The binder covered a mostly helical surface of its target, a DUF4326 domain-containing protein from Alphaproteobacteria. Leucine, valine and tryptophan side chains lay there among charged residues, many of them arginines. Every structure and every conclusion about binding here came from computational prediction, not measurement.

Target sequence: MCRILNKRTGTHDGAVYIGRGSKWGNPFVIGKDGTRAEVIEKYGRWLADQHLLLRSLDELHDRDLLCFCAPLACHGDLLKTLANANRRERVEWWRKVKAAA

Starting minibinder, 76 residues: QKKKKKKPSEEEEEIEEDLREFVEFFARQLKKSGGKNKREILQELRSALEMFFGDAEESSALYRKALKKIKALLKA

Co-folded model of the target and the binder:
Amino acid sequence: MCRILNKRTGTHDGAVYIGRGSKWGNPFVIGKDGTRAEVIEKYGRWLADQHLLLRSLDELHDRDLLCFCAPLACHGDLLKTLANANRRERVEWWRKVKAAA
Amino acid sequence: QKKKKKKPSEEEEEIEEDLREFVEFFARQLKKSGGKNKREILQELRSALEMFFGDAEESSALYRKALKKIKALLKA
Repeated sequence: MCRILNKRTGTHDGAVYIGRGSKWGNPFVIGKDGTRAEVIEKYGRWLADQHLLLRSLDELHDRDLLCFCAPLACHGDLLKTLANANRRERVEWWRKVKAAA
Repeated sequence: QKKKKKKPSEEEEEIEEDLREFVEFFARQLKKSGGKNKREILQELRSALEMFFGDAEESSALYRKALKKIKALLKA
């Protein structure tokens, strides 16, 4: 079962850290780069250009994901969706992001 | 409902099917564009092909042919 867990709320053995400091971290800062929703959208557009991260998404398949944001919306919501998506779903997401650009 | 890993040949067939659908979609987008933004479309599709289907390079003649054709079109 894939959950987004908060690192501050106990022990999370086996979860993959996706917060700042990891390669999965959102480089956009709430306040500085926009609202929470805006930085999440910026993360999606940024991620669509990150070829190495996109090729590594299977690392997150069926894993609990760990950050400091849960239960608030964050970039982990997108990572969870993509990590558990099939190739066709990932390609469709990618094309939608590129078309909106 | 027994859990069983897919055999390598079944996984390769799924990849080939997804790749065929992707190549067909790509061909329609180029035709629909009527030549406008052809280079940009080809560059984006090459990137997506490599990102999402790069593990098919050794097993799929379709992948290799598609990539070769895209590269040739970008050089023209």

The binder faced the target with two helices and a loop. Each mutation was made in the binder's parent sequence, meaning the best design up to that point.

## Mutant 1: Phe52→Ser

The predicted binding call for Phe52→Ser was a loss. From the binder's second helix, Phe52 had packed against target Arg90, Val91 and Trp94 and made a backbone hydrogen bond to Arg87. With serine, the binder could not be placed reliably, probably because a small polar group could not replace the ring's broad nonpolar surface. Phe52 stayed.

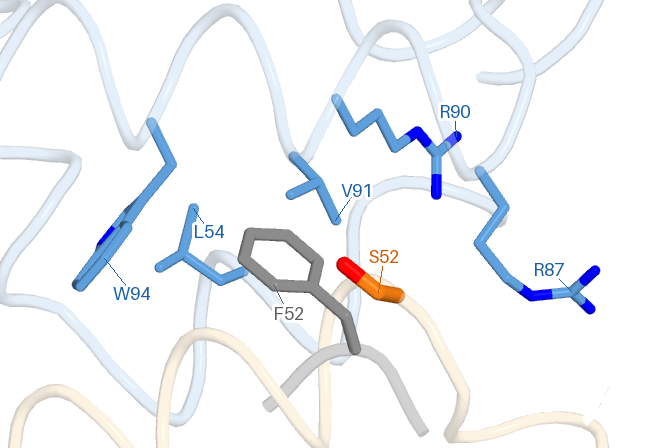
Binder Phe52→Ser, with the old side chain in gray, the new one in orange, and target Leu54, Arg87, Arg90, Val91 and Trp94 in blue. Only one of the repeated predictions is pictured each time, with dashes for its possible hydrogen bonds; the text counts only contacts that most of the models share.

## Mutant 2: Phe53→Pro

Predicted binding after Phe53→Pro was reduced. Phe53, in the loop after the second helix, had rested against target Arg87, whereas the mutant had no well-defined position on the target. Either the missing ring or proline's constraint on the backbone could have been responsible. The mutation was dropped.

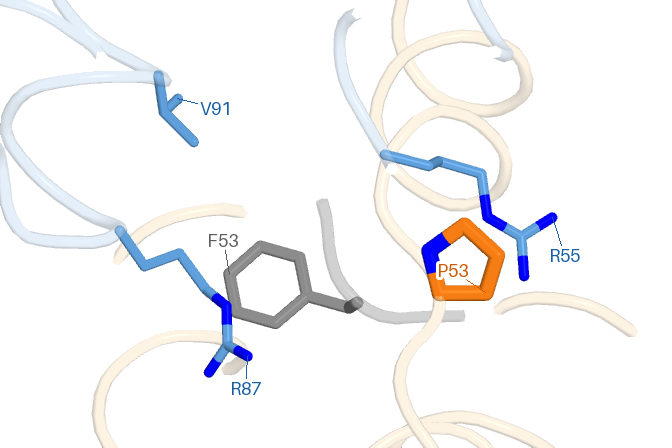
Phe53→Pro, overlaid on the parent's pose, with target Arg55, Arg87 and Val91.

## Mutant 3: Phe25→Val

If the binder took on Phe25→Val, its engagement with the target was expected to be preserved. Phe25, in the first helix, had lain against target Arg95, while the shorter valine made no consistent contact. That interaction apparently contributed little in this background. The parent sequence was kept.

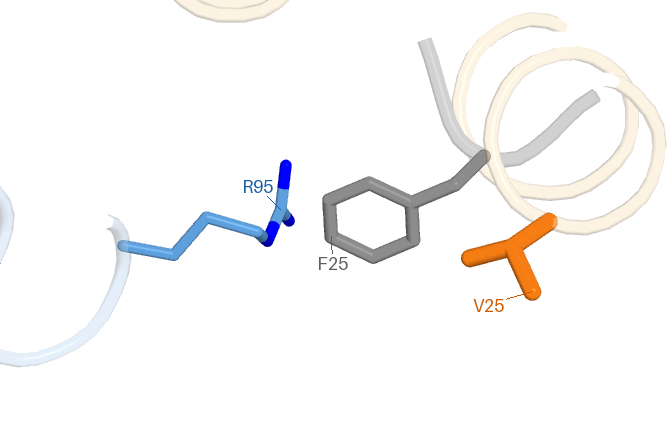
Phe25→Val with target Arg95.

## Mutant 4: Phe52→Gln

Given Phe52→Gln, the mutant was expected to fall short of the parent sequence in binding. No dependable complex emerged once the ring against target Arg90, Val91 and Trp94 was gone. Glutamine is longer than serine but still polar, suggesting that reach alone was insufficient. Phe52 was retained.

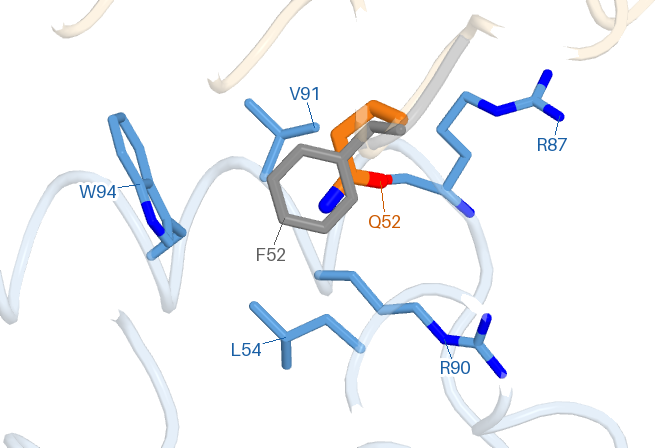
Phe52→Gln, overlaid on the parent's pose, with target Leu54, Arg87, Arg90, Val91 and Trp94.

## Mutant 5: Asp18→Trp

The computed binding call for Asp18→Trp was a loss. Asp18, in the first helix, had formed a salt bridge with target Arg88, but the mutant's placement was too uncertain to assign contacts. The bulky indole may have been hard to accommodate so near the target. It was not carried forward.

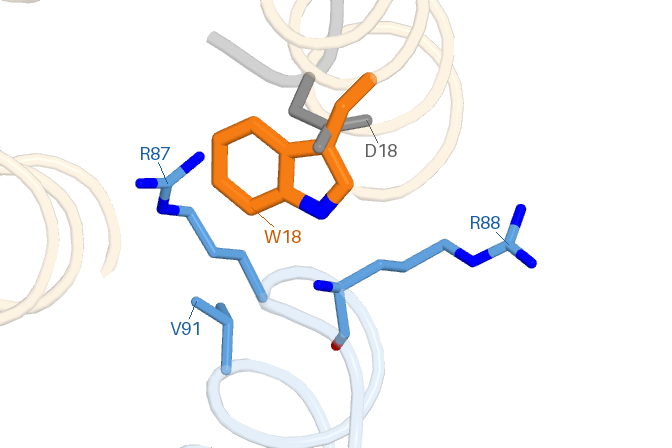
Asp18→Trp with target Arg87, Arg88 and Val91.

## Mutant 6: Glu44→Arg

Modelled binding after Glu44→Arg was reduced. Glu44, in the second helix, had leaned on target Trp94, and with arginine no reliable arrangement was found. Reversing the charge near target Lys98, on an already basic surface, plausibly introduced repulsion. Glu44 stayed.

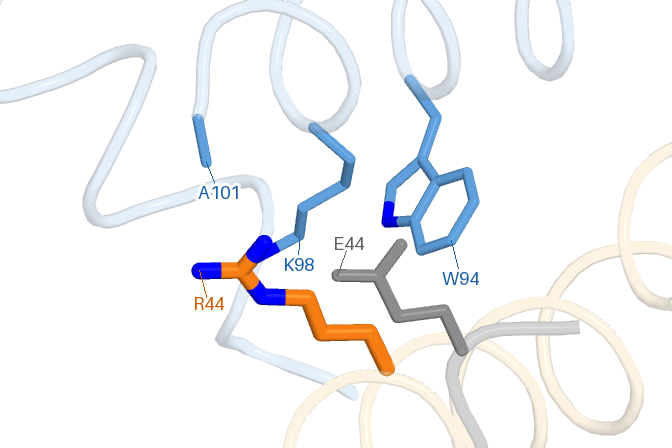
Glu44→Arg with target Trp94, Lys98 and Ala101.

## Mutant 7: Ile15→Tyr

With Ile15→Tyr, the binder's engagement was predicted to be preserved. Tyrosine packed against target Arg87 from the first helix, as isoleucine had, and binder Phe26 gained a contact with target Trp94. Either side chain seemed able to lie along the arginine. With no clear benefit, the mutation was left out.

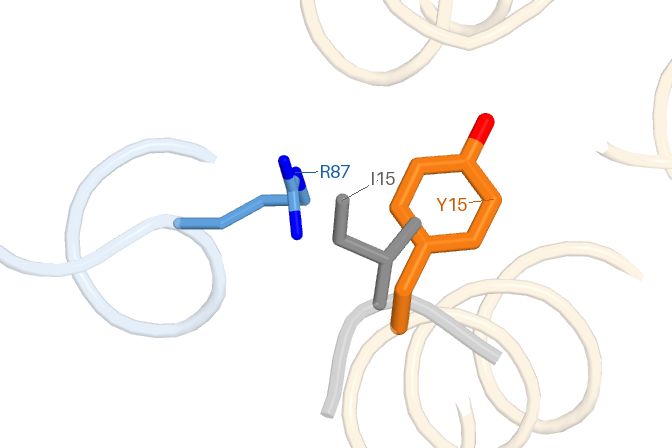
Ile15→Tyr with target Arg87.

## Mutant 8: Asp18→Pro

Given Asp18→Pro, the mutant was expected to surpass the parent sequence in binding. The salt bridge to target Arg88 gave way to packing against the same residue, and binder Phe22 gained a contact with target Trp94. Proline often disrupts helices, but here its compact ring may have seated the first helix more favorably than charged aspartate or bulky tryptophan. This mutant became the parent sequence.

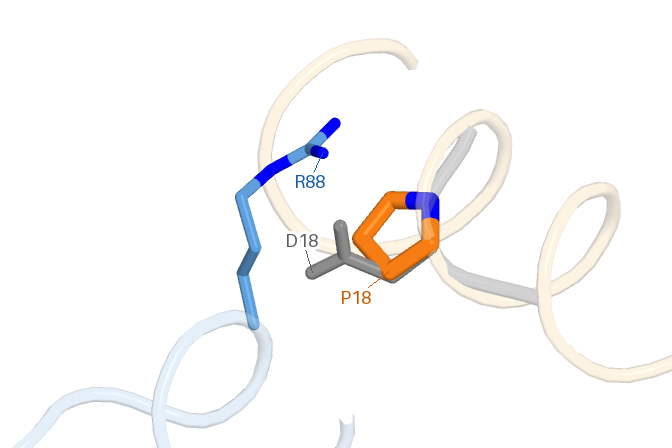
Asp18→Pro with target Arg88, the earlier binder overlaid on the new pose.

## Mutant 9: Phe52→Val

The predicted binding call for Phe52→Val was a large loss. Without the ring's contacts to target Arg90, Val91 and Trp94, the binder again lacked a trustworthy placement. Valine is nonpolar but short, and its branching suits helices poorly, so hydrophobicity alone seemed inadequate. The mutation was discarded.

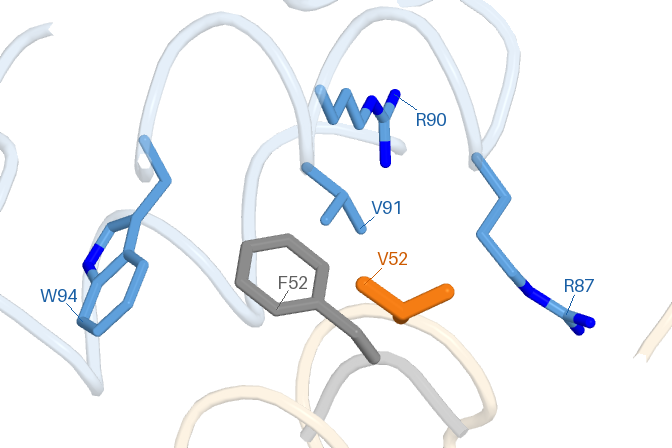
Phe52→Val, overlaid on the parent's pose, with target Arg87, Arg90, Val91 and Trp94.

## Mutant 10: Glu21→Ile

Predicted binding after Glu21→Ile was greatly improved. Glu21, in the first helix, had formed salt bridges with target Arg88 and Arg95. Isoleucine instead packed against target Val91, Glu92 and Arg95, and the binder shifted on the surface. Binder Glu13 gained a hydrogen bond to target Asn86, along with packing and a backbone-to-backbone hydrogen bond to Arg88. Binder Glu17 lost its salt bridge to target Arg88, and binder Glu44 left both target Trp94 and the like-charged Asp49.

Exposed salt bridges compete with water, so covering nonpolar surface may have been worth more, although that effect could not be separated from the shift. Ile21 joined Pro18 in the parent sequence.

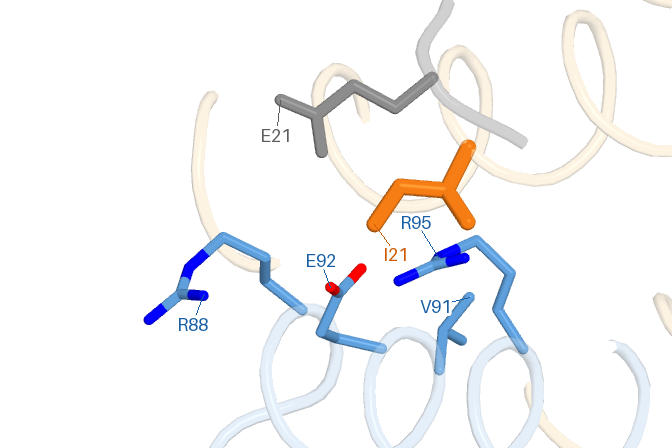
Glu21→Ile with target Arg88, Val91, Glu92 and Arg95.

## Mutant 11: Lys7→Phe

If the binder took on Lys7→Phe, its engagement was expected to be severely impaired. Neither residue at this loop position touched the target consistently, so local contacts did not explain the result. Elsewhere, binder Glu13 lost its hydrogen bonds to target Asn86 and Arg88. Binder Glu44 paired with target Lys98 but approached Asp49, and binder Ser47 hydrogen-bonded to target His51. The damage may have come through this rearrangement. Lys7 stayed.

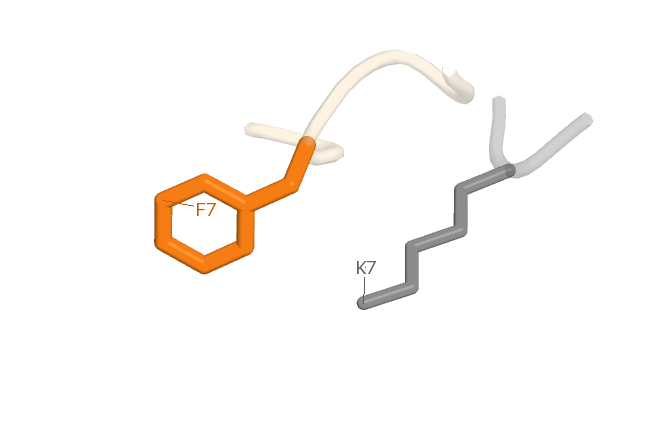
Lys7→Phe, the parent overlaid on the new pose, with no target residue near enough to draw.

## Mutant 12: Lys6→Gln

Given Lys6→Gln, the mutant was expected to roughly equal the parent sequence in binding. Lys6, in the same loop, had placed a positive charge near target Arg87, and glutamine made no lasting contact. Any repulsion relieved was presumably weak. The parent sequence was kept.

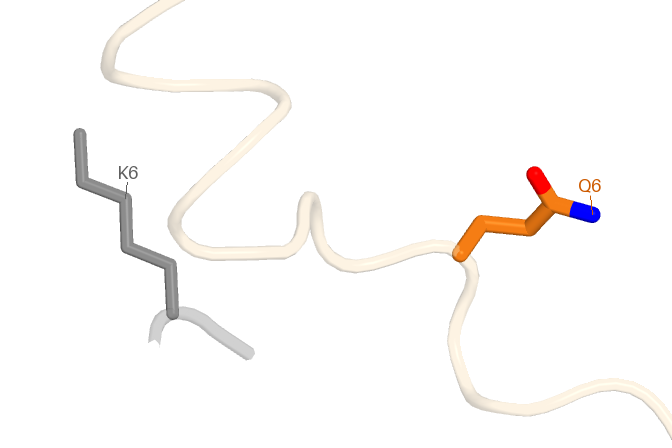
Lys6→Gln, the parent overlaid on the new pose, with no target residue in drawing range.

## Mutant 13: Ser47→Met

The computed binding call for Ser47→Met was no change. Both residues only grazed target His51 from the second helix, suggesting an edge position where extra nonpolar length found little to cover. Ser47 stayed.

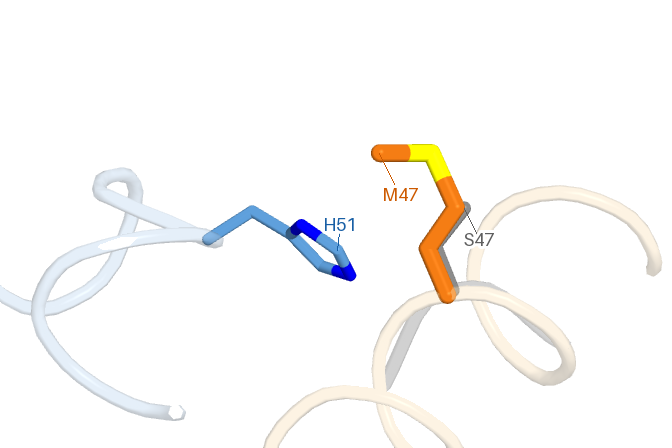
Ser47→Met with target His51.

## Mutant 14: Glu13→Gln

Modelled binding after Glu13→Gln was sharply reduced. From the first helix, Glu13 had hydrogen-bonded to target Asn86 and held Arg88 through a salt bridge, packing and a backbone hydrogen bond. Glutamine kept none of these. Binder Glu14 also lost its salt bridge to target Arg87, and binder Pro18 left target Val91. Glutamine is nearly glutamate's shape, so the negative charge probably sustained this network. Glu13 was retained.

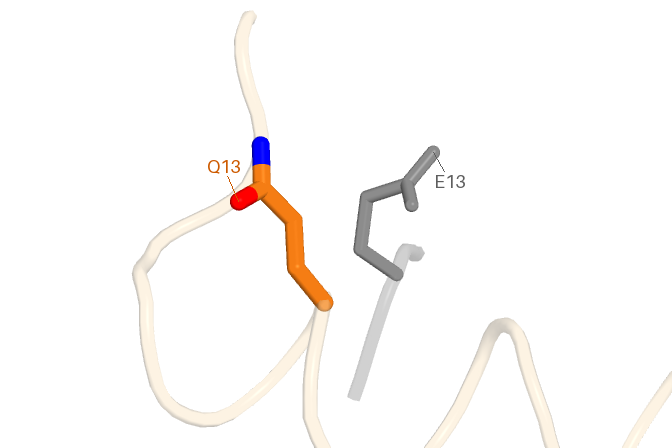
Glu13→Gln, the parent overlaid on the new pose, with no target residue close enough to show.

## Mutant 15: Ser47→Gln

With Ser47→Gln, the binder's engagement was predicted to be preserved. Glutamine packed against target His51, which serine had merely brushed, but fuller contact at this edge apparently added little. The mutation was not adopted.

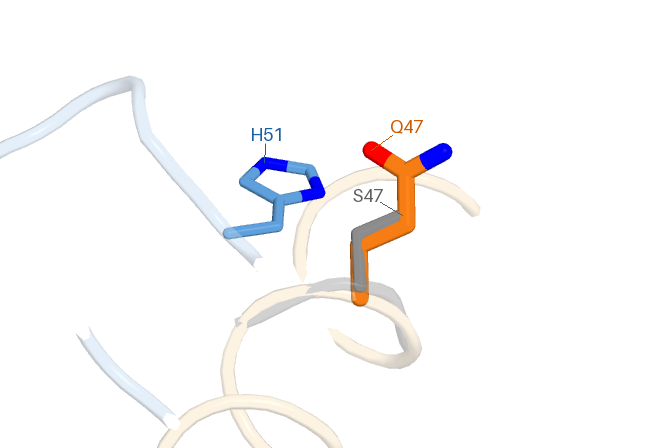
Ser47→Gln with target His51.

## Mutant 16: Glu14→Ile

Given Glu14→Ile, the mutant was expected to bind less well than the parent sequence. Glu14, in the first helix, had packed against target Arg87, paired with its charge and hydrogen-bonded to its backbone. Isoleucine kept only a separate hydrogen bond from the binder's own backbone, implying that the acidic side chain mattered. Glu14 stayed.

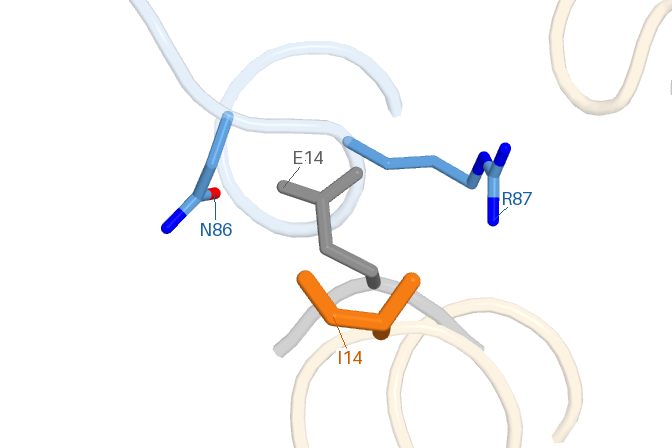
Glu14→Ile with target Asn86 and Arg87.

## Mutant 17: Met51→Leu

The predicted binding call for Met51→Leu was no change. In the second helix, leucine kept methionine's contacts with target His51 and Leu54 but exchanged Trp94 for Arg55, while binder Phe52 lost touch with target Leu54. The two similarly sized nonpolar residues seemed to serve about equally. Met51 was kept.

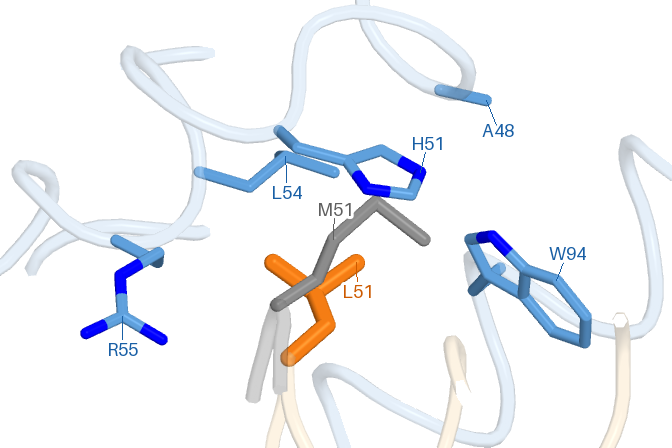
Met51→Leu with target Ala48, His51, Leu54, Arg55 and Trp94.

## Mutant 18: Glu13→Leu

Computed binding after Glu13→Leu was greatly reduced. Leucine lost all of glutamate's interactions with target Asn86 and Arg88, and binder Ile21 came away from target Val91 and Arg95. A restored salt bridge between binder Glu17 and target Arg88 did not compensate. As with glutamine, removing the charge appeared to unseat the first helix. The mutation was dropped.

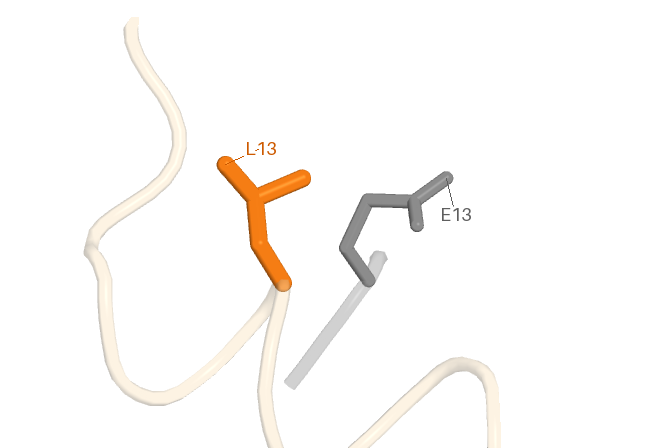
Glu13→Leu, the parent overlaid on the new pose, with no target residue near enough to appear.

## What the predictions favored

The best design was mutant 10, carrying Asp18→Pro and Glu21→Ile. It was predicted to bind far better than the starting design, through a confidently modelled interface.

Final sequence: QKKKKKKPSEEEEEIEEPLRIFVEFFARQLKKSGGKNKREILQELRSALEMFFGDAEESSALYRKALKKIKALLKA

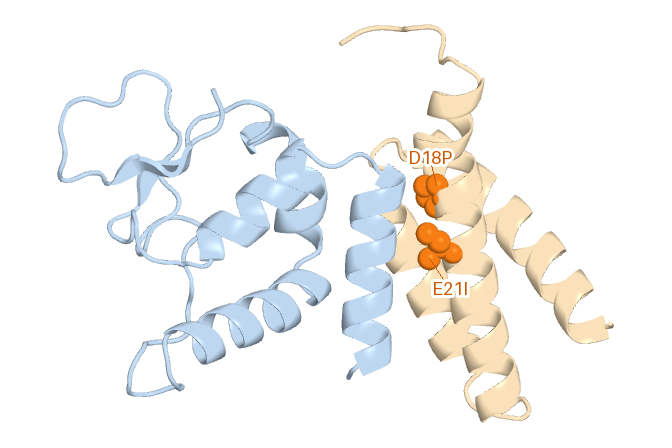
The final complex, with the target in pale blue, the binder in pale orange, and the mutated side chains Pro18 and Ile21 as orange spheres.

The predictions favored a nonpolar center with an acidic anchor beside it. Binder Phe52 supplied a large aromatic ring against target Leu54, Arg87, Arg90, Val91 and Trp94. Binder Glu13 and Glu14 supplied negative charge and hydrogen bonds to target Asn86, Arg87 and Arg88. Acidic residues were not favored everywhere along this basic surface, however: around target Val91, compact proline at binder position 18 and nonpolar isoleucine at 21 outdid the original salt bridges. Binder positions 6, 15, 25, 47 and 51 tolerated the substitutions tried, without benefit.

In the binder, the predictions argued against small or polar residues at 52, neutral replacements at 13 or 14, tryptophan at 18, arginine at 44 and proline at 53. They also disfavored phenylalanine at 7, even though that position lay outside the modelled interface.